The target was the gamma subunit of a bacterial 2-oxoacid:ferredoxin oxidoreductase.

Target sequence: MSDKKIFIAGFGGQGVLLIGQMLAYAAMHEGKEVTWMPSYGPEMRGGTANCTVCISDEKVASPLVTECDVLVAMNGPSLEKFEKMLVPGGHLFINSSIVPGKATRDDVNVHYVDCTKIAEEEVGNGKTSNMVMLGAIIRKSGAVSLDIMDTVFEDTLKGGKAKLIPSNKKALTAWN

Starting minibinder sequence: MKFVEKTDLTLTITLIDATEKEVQQAIDEVHEFGQKVKKKGDEYLIVFEQDGNHWTIRNVAKPQ

Structure prediction before any mutation:
Amino acid sequence: MSDKKIFIAGFGGQGVLLIGQMLAYAAMHEGKEVTWMPSYGPEMRGGTANCTVCISDEKVASPLVTECDVLVAMNGPSLEKFEKMLVPGGHLFINSSIVPGKATRDDVNVHYVDCTKIAEEEVGNGKTSNMVMLGAIIRKSGAVSLDIMDTVFEDTLKGGKAKLIPSNKKALTAWN
Amino acid sequence: MKFVEKTDLTLTITLIDATEKEVQQAIDEVHEFGQKVKKKGDEYLIVFEQDGNHWTIRNVAKPQ
Repeated sequence: MSDKKIFIAGFGGQGVLLIGQMLAYAAMHEGKEVTWMPSYGPEMRGGTANCTVCISDEKVASPLVTECDVLVAMNGPSLEKFEKMLVPGGHLFINSSIVPGKATRDDVNVHYVDCTKIAEEEVGNGKTSNMVMLGAIIRKSGAVSLDIMDTVFEDTLKGGKAKLIPSNKKALTAWN
Repeated sequence: MKFVEKTDLTLTITLIDATEKEVQQAIDEVHEFGQKVKKKGDEYLIVFEQDGNHWTIRNVAKPQ
């Protein structure tokens, strides 16, 4: 049992909120207490998106966090702005397709995930880059079980969206 | 300030200029309501949204 505070940040259109939503529903289906706080910024530089997912086995937690156990940076500005939130020993996931720099922390577990390249070359669908990152988060942080994700996709991708399930499932296991 | 909206399946609490204690109290209220809805066969998660100095806390019984 472990509580997780997960913070995901990037630009609008990078699927940041969907990554958080999938984690929240996965944790819910595992019987955990979950809070999810999506956020949007109508900024002039293309808008920002971030979200917080708090997963607990016991007391439901406020998503108004100042520290996190898992940080996901989908772009350079997000890495620079939020890197300090990650606790020592936490997991830092960096979308290396987009982020030109490196982590400056030497006290955390850094994972460079080439989301766009893997989505295009391994999955055959560049629009699955966010699901490549989701797969990396699951594999390295253990925040939720990979096994629950079939159920999560079935619950969230219904009707005409069900045709997205095969490529999304392929993307979940494409990194490593 | 606290505003409460309740349906058969959803409790929504809006807080304005709230303290951390008031936010946690609202989360606990929404969580307790969500447990009662879950006992009627619905699942839930708690969604927290911020718009300036407003915080909206609600259970989402089932995403559409």

All structures described here were predicted by computation, and all outcomes come from scoring their interfaces rather than from measurement.

The replacement F48W, in the binder's third strand, was inferior by the score to the starting design, which served as the reference until a variant surpassed it. F48 had formed a backbone hydrogen bond with target W36 and rested against target M37, P63 and L64. With tryptophan, the binder could not be placed confidently, perhaps because the double ring was too bulky for this nonpolar patch.

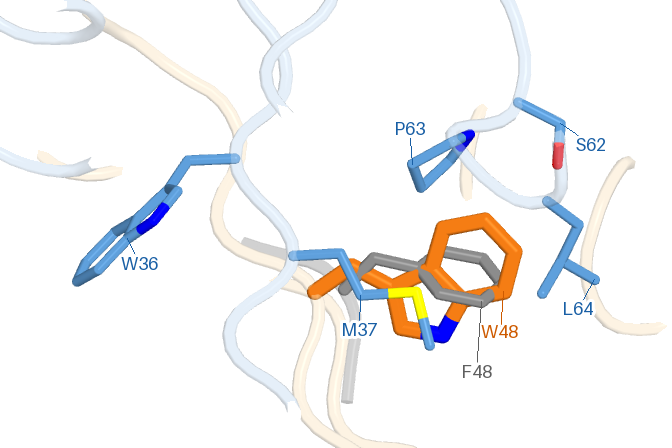
F48W is shown with the old side chain in gray, the new one in orange, and target W36, M37, S62, P63 and L64 in blue. Throughout, dashed lines are the polar contacts of just the one model drawn; a bond that most other predictions lack is treated as absent in the text.

V47L, one position earlier, was far inferior by the score. V47 had only grazed target W36 and P38, so its contacts did not explain why the variant lacked a reliable pose. One possibility is that valine, which branches close to the backbone, supported the strand conformation better than leucine.

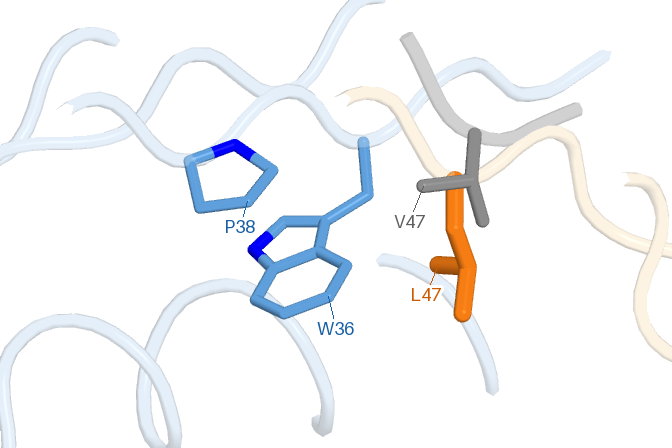
V47L is shown beside target W36 and P38.

In the binder's first helix, I27R gave a variant that was inferior by the score. I27 had lain against V60 and S62 in a target loop, and no dependable arrangement emerged with arginine. A flexible, charged side chain may have been a poor substitute for a firm packing surface.

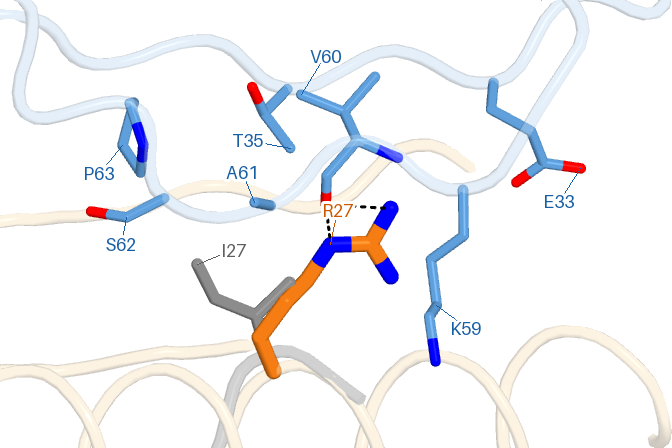
I27R appears with target E33, T35 and the loop from K59 to P63.

The neighboring replacement D28W was also inferior by the score. D28 had made only marginal contact with target V60, and the variant's placement was uncertain. Removing a negative charge near target K59 could have contributed, as could the added bulk.

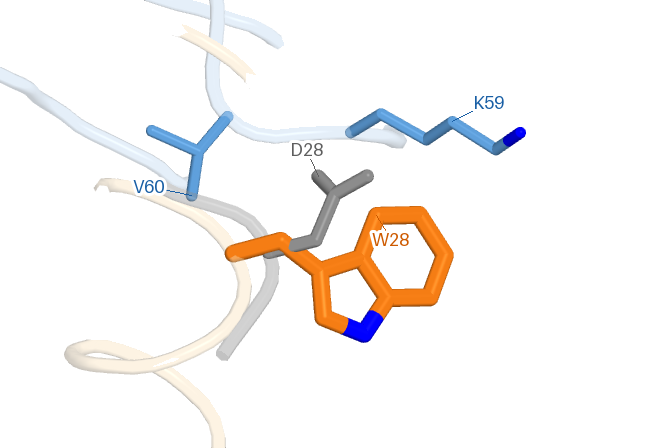
D28W is drawn next to target K59 and V60.

By the score, W55F in the binder's fourth strand was far inferior to the reference. W55 had packed against target L64, whereas the phenylalanine variant had no trustworthy pose. Aromatic character alone was apparently insufficient, and the larger ring may have been needed to reach the target or support the binder's fold.

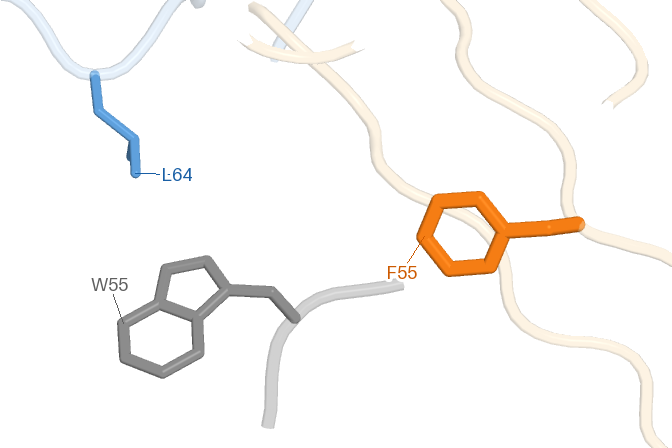
W55F is laid onto the reference pose, near target L64.

The helix variant Q24V proved inferior by the score. Q24 had merely brushed target S62, and with valine the prediction did not settle on a clear complex. So slight a contact explained little, although valine cannot form side-chain hydrogen bonds and is generally less suited to a helix.

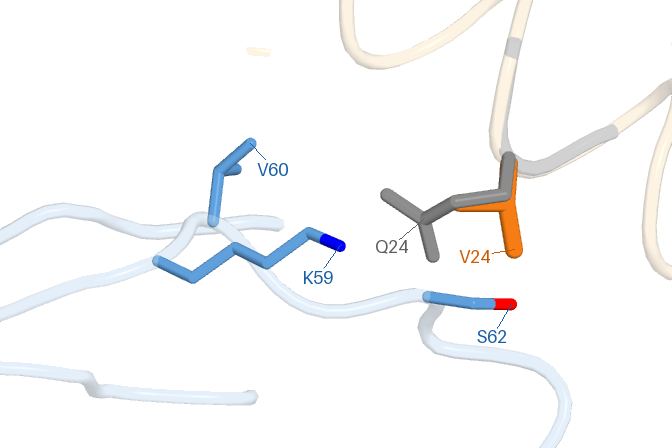
Q24V is overlaid on the reference pose with target K59, V60 and S62.

L45R, in the third strand, was far inferior by the score. L45 had nestled against Y25 and M28 on a target helix, and confidence in the pose disappeared with the replacement. The likely cause was the cost of pressing a charged group against an aromatic ring and a methionine.

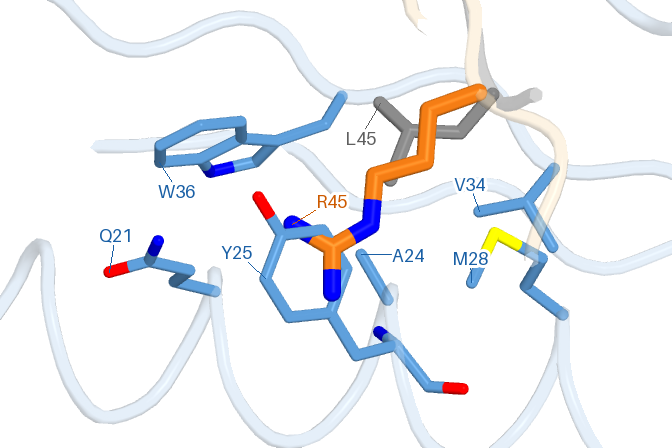
L45R is laid onto the reference pose among target Q21, A24, Y25, M28, V34 and W36.

Next to it, Y44H was about level with the reference by the score and was not kept. Y44 had formed a hydrogen bond with target E33, whereas histidine only skimmed target M28. Binder V47 meanwhile gained packing against target W36, which may have offset the lost bond.

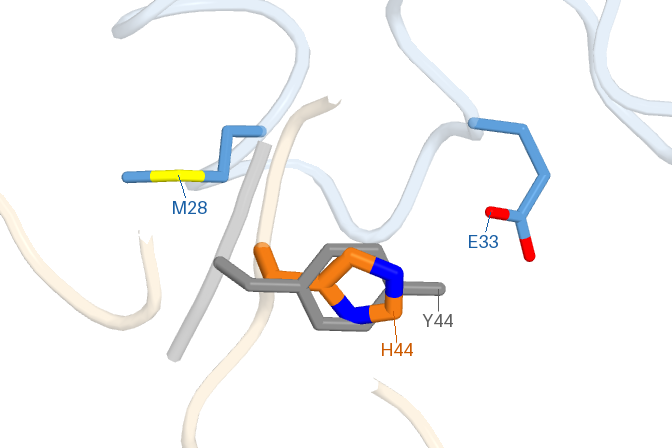
Y44H is shown with target M28 and E33.

The helix replacement H31S was inferior by the score. H31 had formed a hydrogen bond with target E33 and leaned against both that residue and target V60. Serine was probably too short to span the same distance, and the variant could not be positioned with confidence.

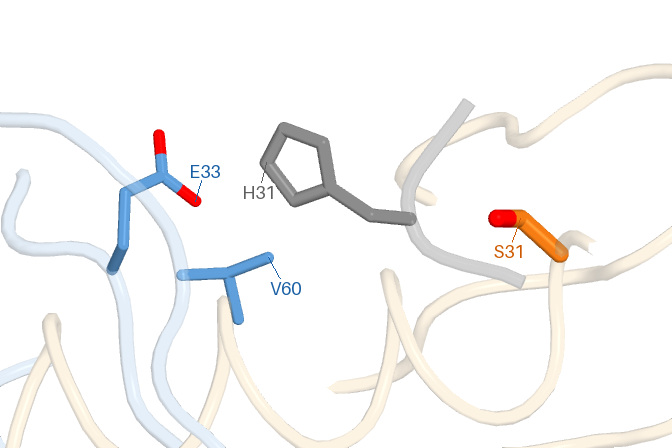
H31S is superimposed on the reference pose beside target E33 and V60.

V23S, earlier in the helix, likewise came out inferior by the score. V23 had made a nonpolar contact with target L64, and the serine variant yielded no convincing complex. A small polar side chain presumably covered that leucine less well.

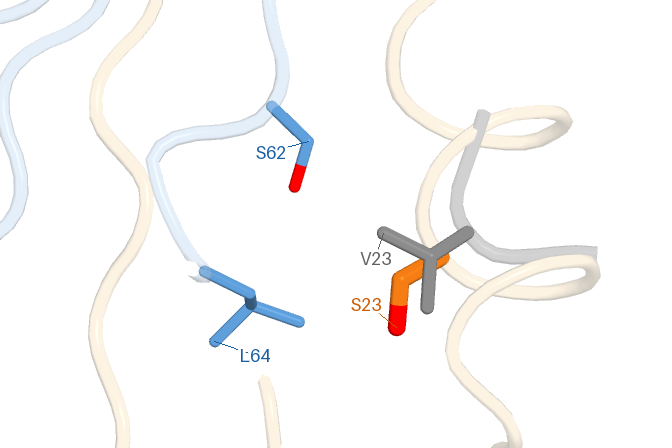
V23S appears near target S62 and L64.

Back in the third strand, F48D was far inferior by the score. It exchanged the ring that had met target M37, P63 and L64 for a short, charged group, and left the pose unresolved. Together with F48W, this suggested that the patch tolerated negative charge even less than extra bulk.

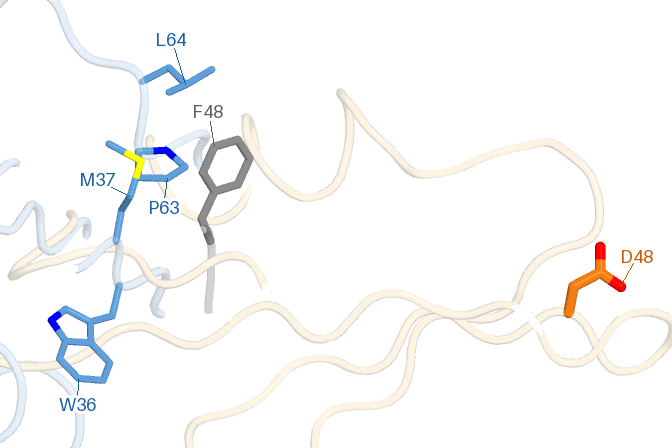
F48D is laid onto the reference pose with target W36, M37, P63 and L64.

In the helix, I27Y was far superior by the score and became the reference. Where isoleucine had touched target V60 and S62, tyrosine packed against target T35, K59, V60 and P63 and formed a hydrogen bond with the backbone of V60. A rigid ring with a polar tip seemed to suit this loop in a way that arginine had not.

Nearby contacts changed too. Binder Q24 gained a hydrogen bond to the backbone of target A61, and binder D28 formed a salt bridge with target K59. Binder H31 now leaned on target K59 instead of V60, while binder I46 lost its packing against target T35. The advantage may therefore have reflected a better fit along much of the helix.

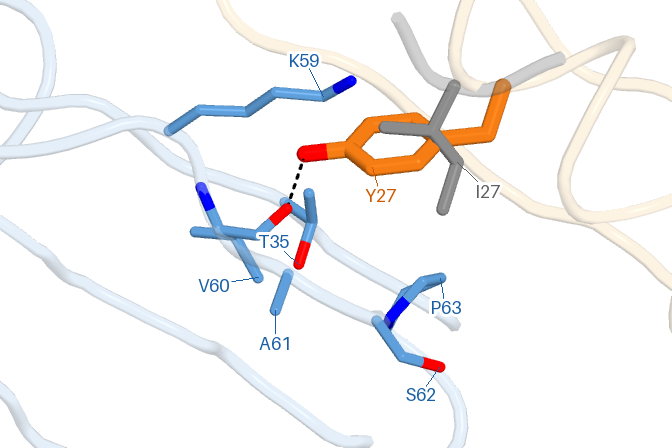
I27Y is drawn with target T35 and the loop from K59 to P63.

Added to I27Y, the third-strand replacement E43N was superior by the score and was carried forward. E43 had rested against target M28. Asparagine preserved that contact and added a hydrogen bond to the backbone of the same residue. Its amide can donate a hydrogen bond, which a charged glutamate side chain cannot, and this plausibly accounted for the gain.

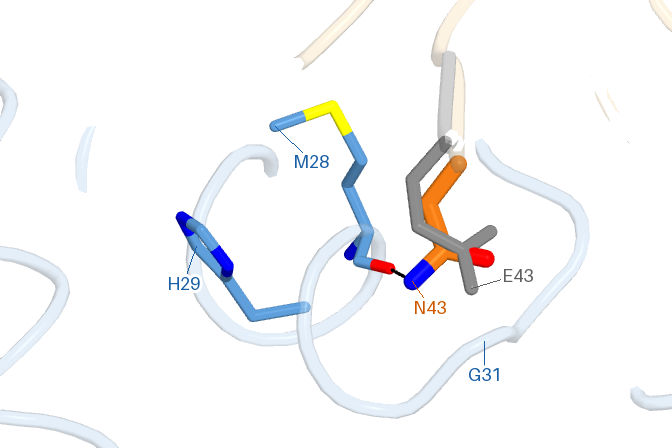
E43N is shown beside target M28, H29 and G31.

F48V, made in the reference carrying I27Y and E43N, was superior by the score and was also retained. Valine kept the backbone hydrogen bond with target W36 and the packing against target M37 and P63, giving up the ring's contact with target T35. Elsewhere, binder Q24 gained a hydrogen bond to target S62, and binder Y27 ceased to pack against target K59.

Unlike tryptophan and aspartate, valine was both compact and nonpolar, which may have let the strand and helix settle more comfortably. Those earlier replacements had been made before Y27 was present, however, so the comparison was indirect.

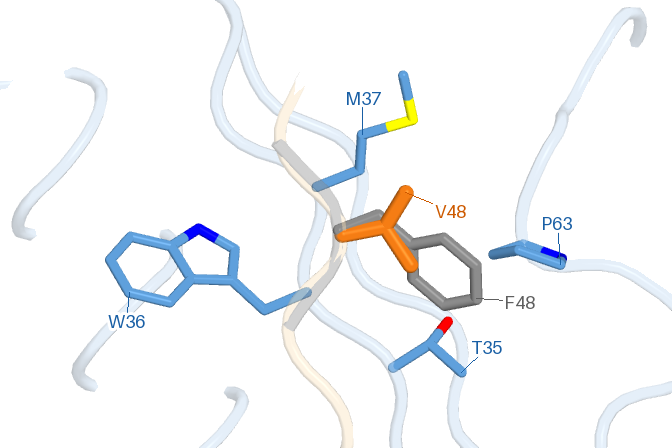
F48V appears with target T35, W36, M37 and P63.

Against this reference, I46K in the same strand was far inferior by the score. I46 had paired through backbone hydrogen bonds with V34 and W36 of a target strand. Lysine held no stable contact with the target, and the binder shifted. Binder E20 lost its packing against target L64, and binder Q24 and H31 lost their hydrogen bonds to target S62 and E33, respectively. Although the pairing involved backbone atoms, the branched, nonpolar side chain had probably helped hold them in place.

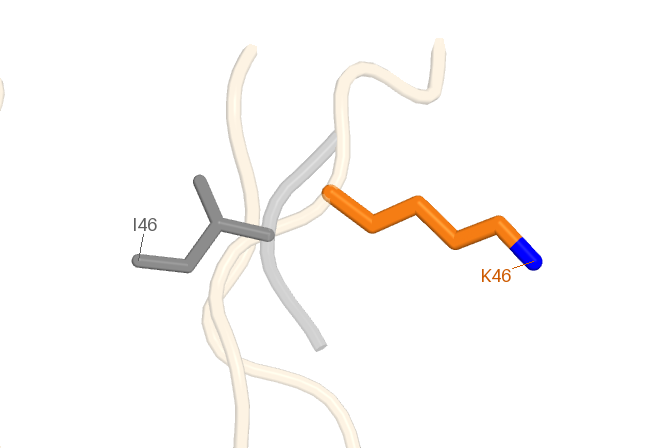
I46K is shown with the old binder laid onto the new pose and no target residue near enough to be drawn.

Y44H, repeated in the reference carrying I27Y, E43N and F48V, was inferior by the score. The tyrosine's hydrogen bond to target E33 again disappeared, leaving histidine with only glancing contacts to target M28, K32, E33 and V34. Binder K38 traded a hydrogen bond to the backbone of target G31 for a salt bridge with target E33, while binder V23 and Y27 gained packing against target L64 and K59, respectively. These gains apparently did not compensate, and a replacement that had been neutral in one setting was unfavorable in another.

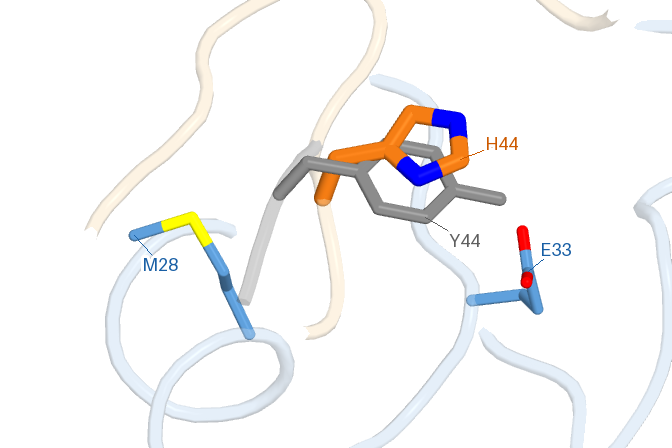
Y44H is drawn next to target M28 and E33.

The best design overall carried I27Y, E43N and F48V. It was far superior to the starting design by the score, and its interface was predicted with confidence.

Final minibinder sequence: MKFVEKTDLTLTITLIDATEKEVQQAYDEVHEFGQKVKKKGDNYLIVVEQDGNHWTIRNVAKPQ

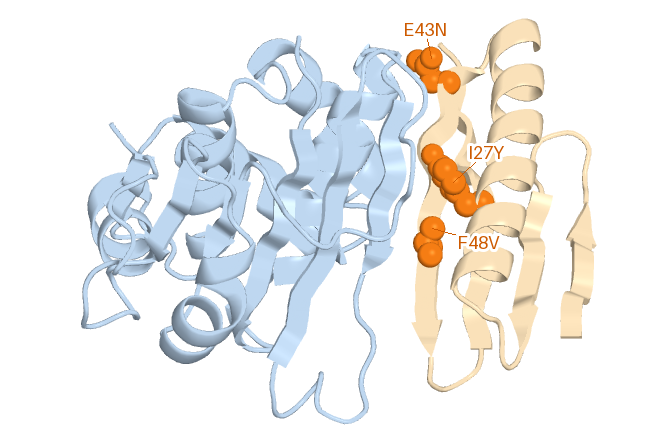
The whole final complex is shown with the target in pale blue, the binder in pale orange, and the side chains that differ from the start as orange spheres.

Against this target, the predictions favored a binder strand whose backbone paired with target V34 and W36, with branched, nonpolar side chains at binder I46, V47 and V48. On the same strand, they favored leucine at 45 against target Y25 and M28, an amide at 43 to reach the backbone of target M28, and tyrosine at 44 to bond with target E33. In the binder helix, they favored tyrosine at 27 against the target loop around V60, flanked by polar partners: Q24 for target A61 and S62, D28 for target K59, and H31 for target E33. Binder W55 supplied a broad ring against target M37 and L64.

The predictions most strongly disfavored the charged replacements at binder positions 45, 46 and 48, leucine at 47, and a smaller ring at 55. They also weighed against tryptophan at 28 or 48, arginine at 27, valine at 24, and serine at 23 or 31.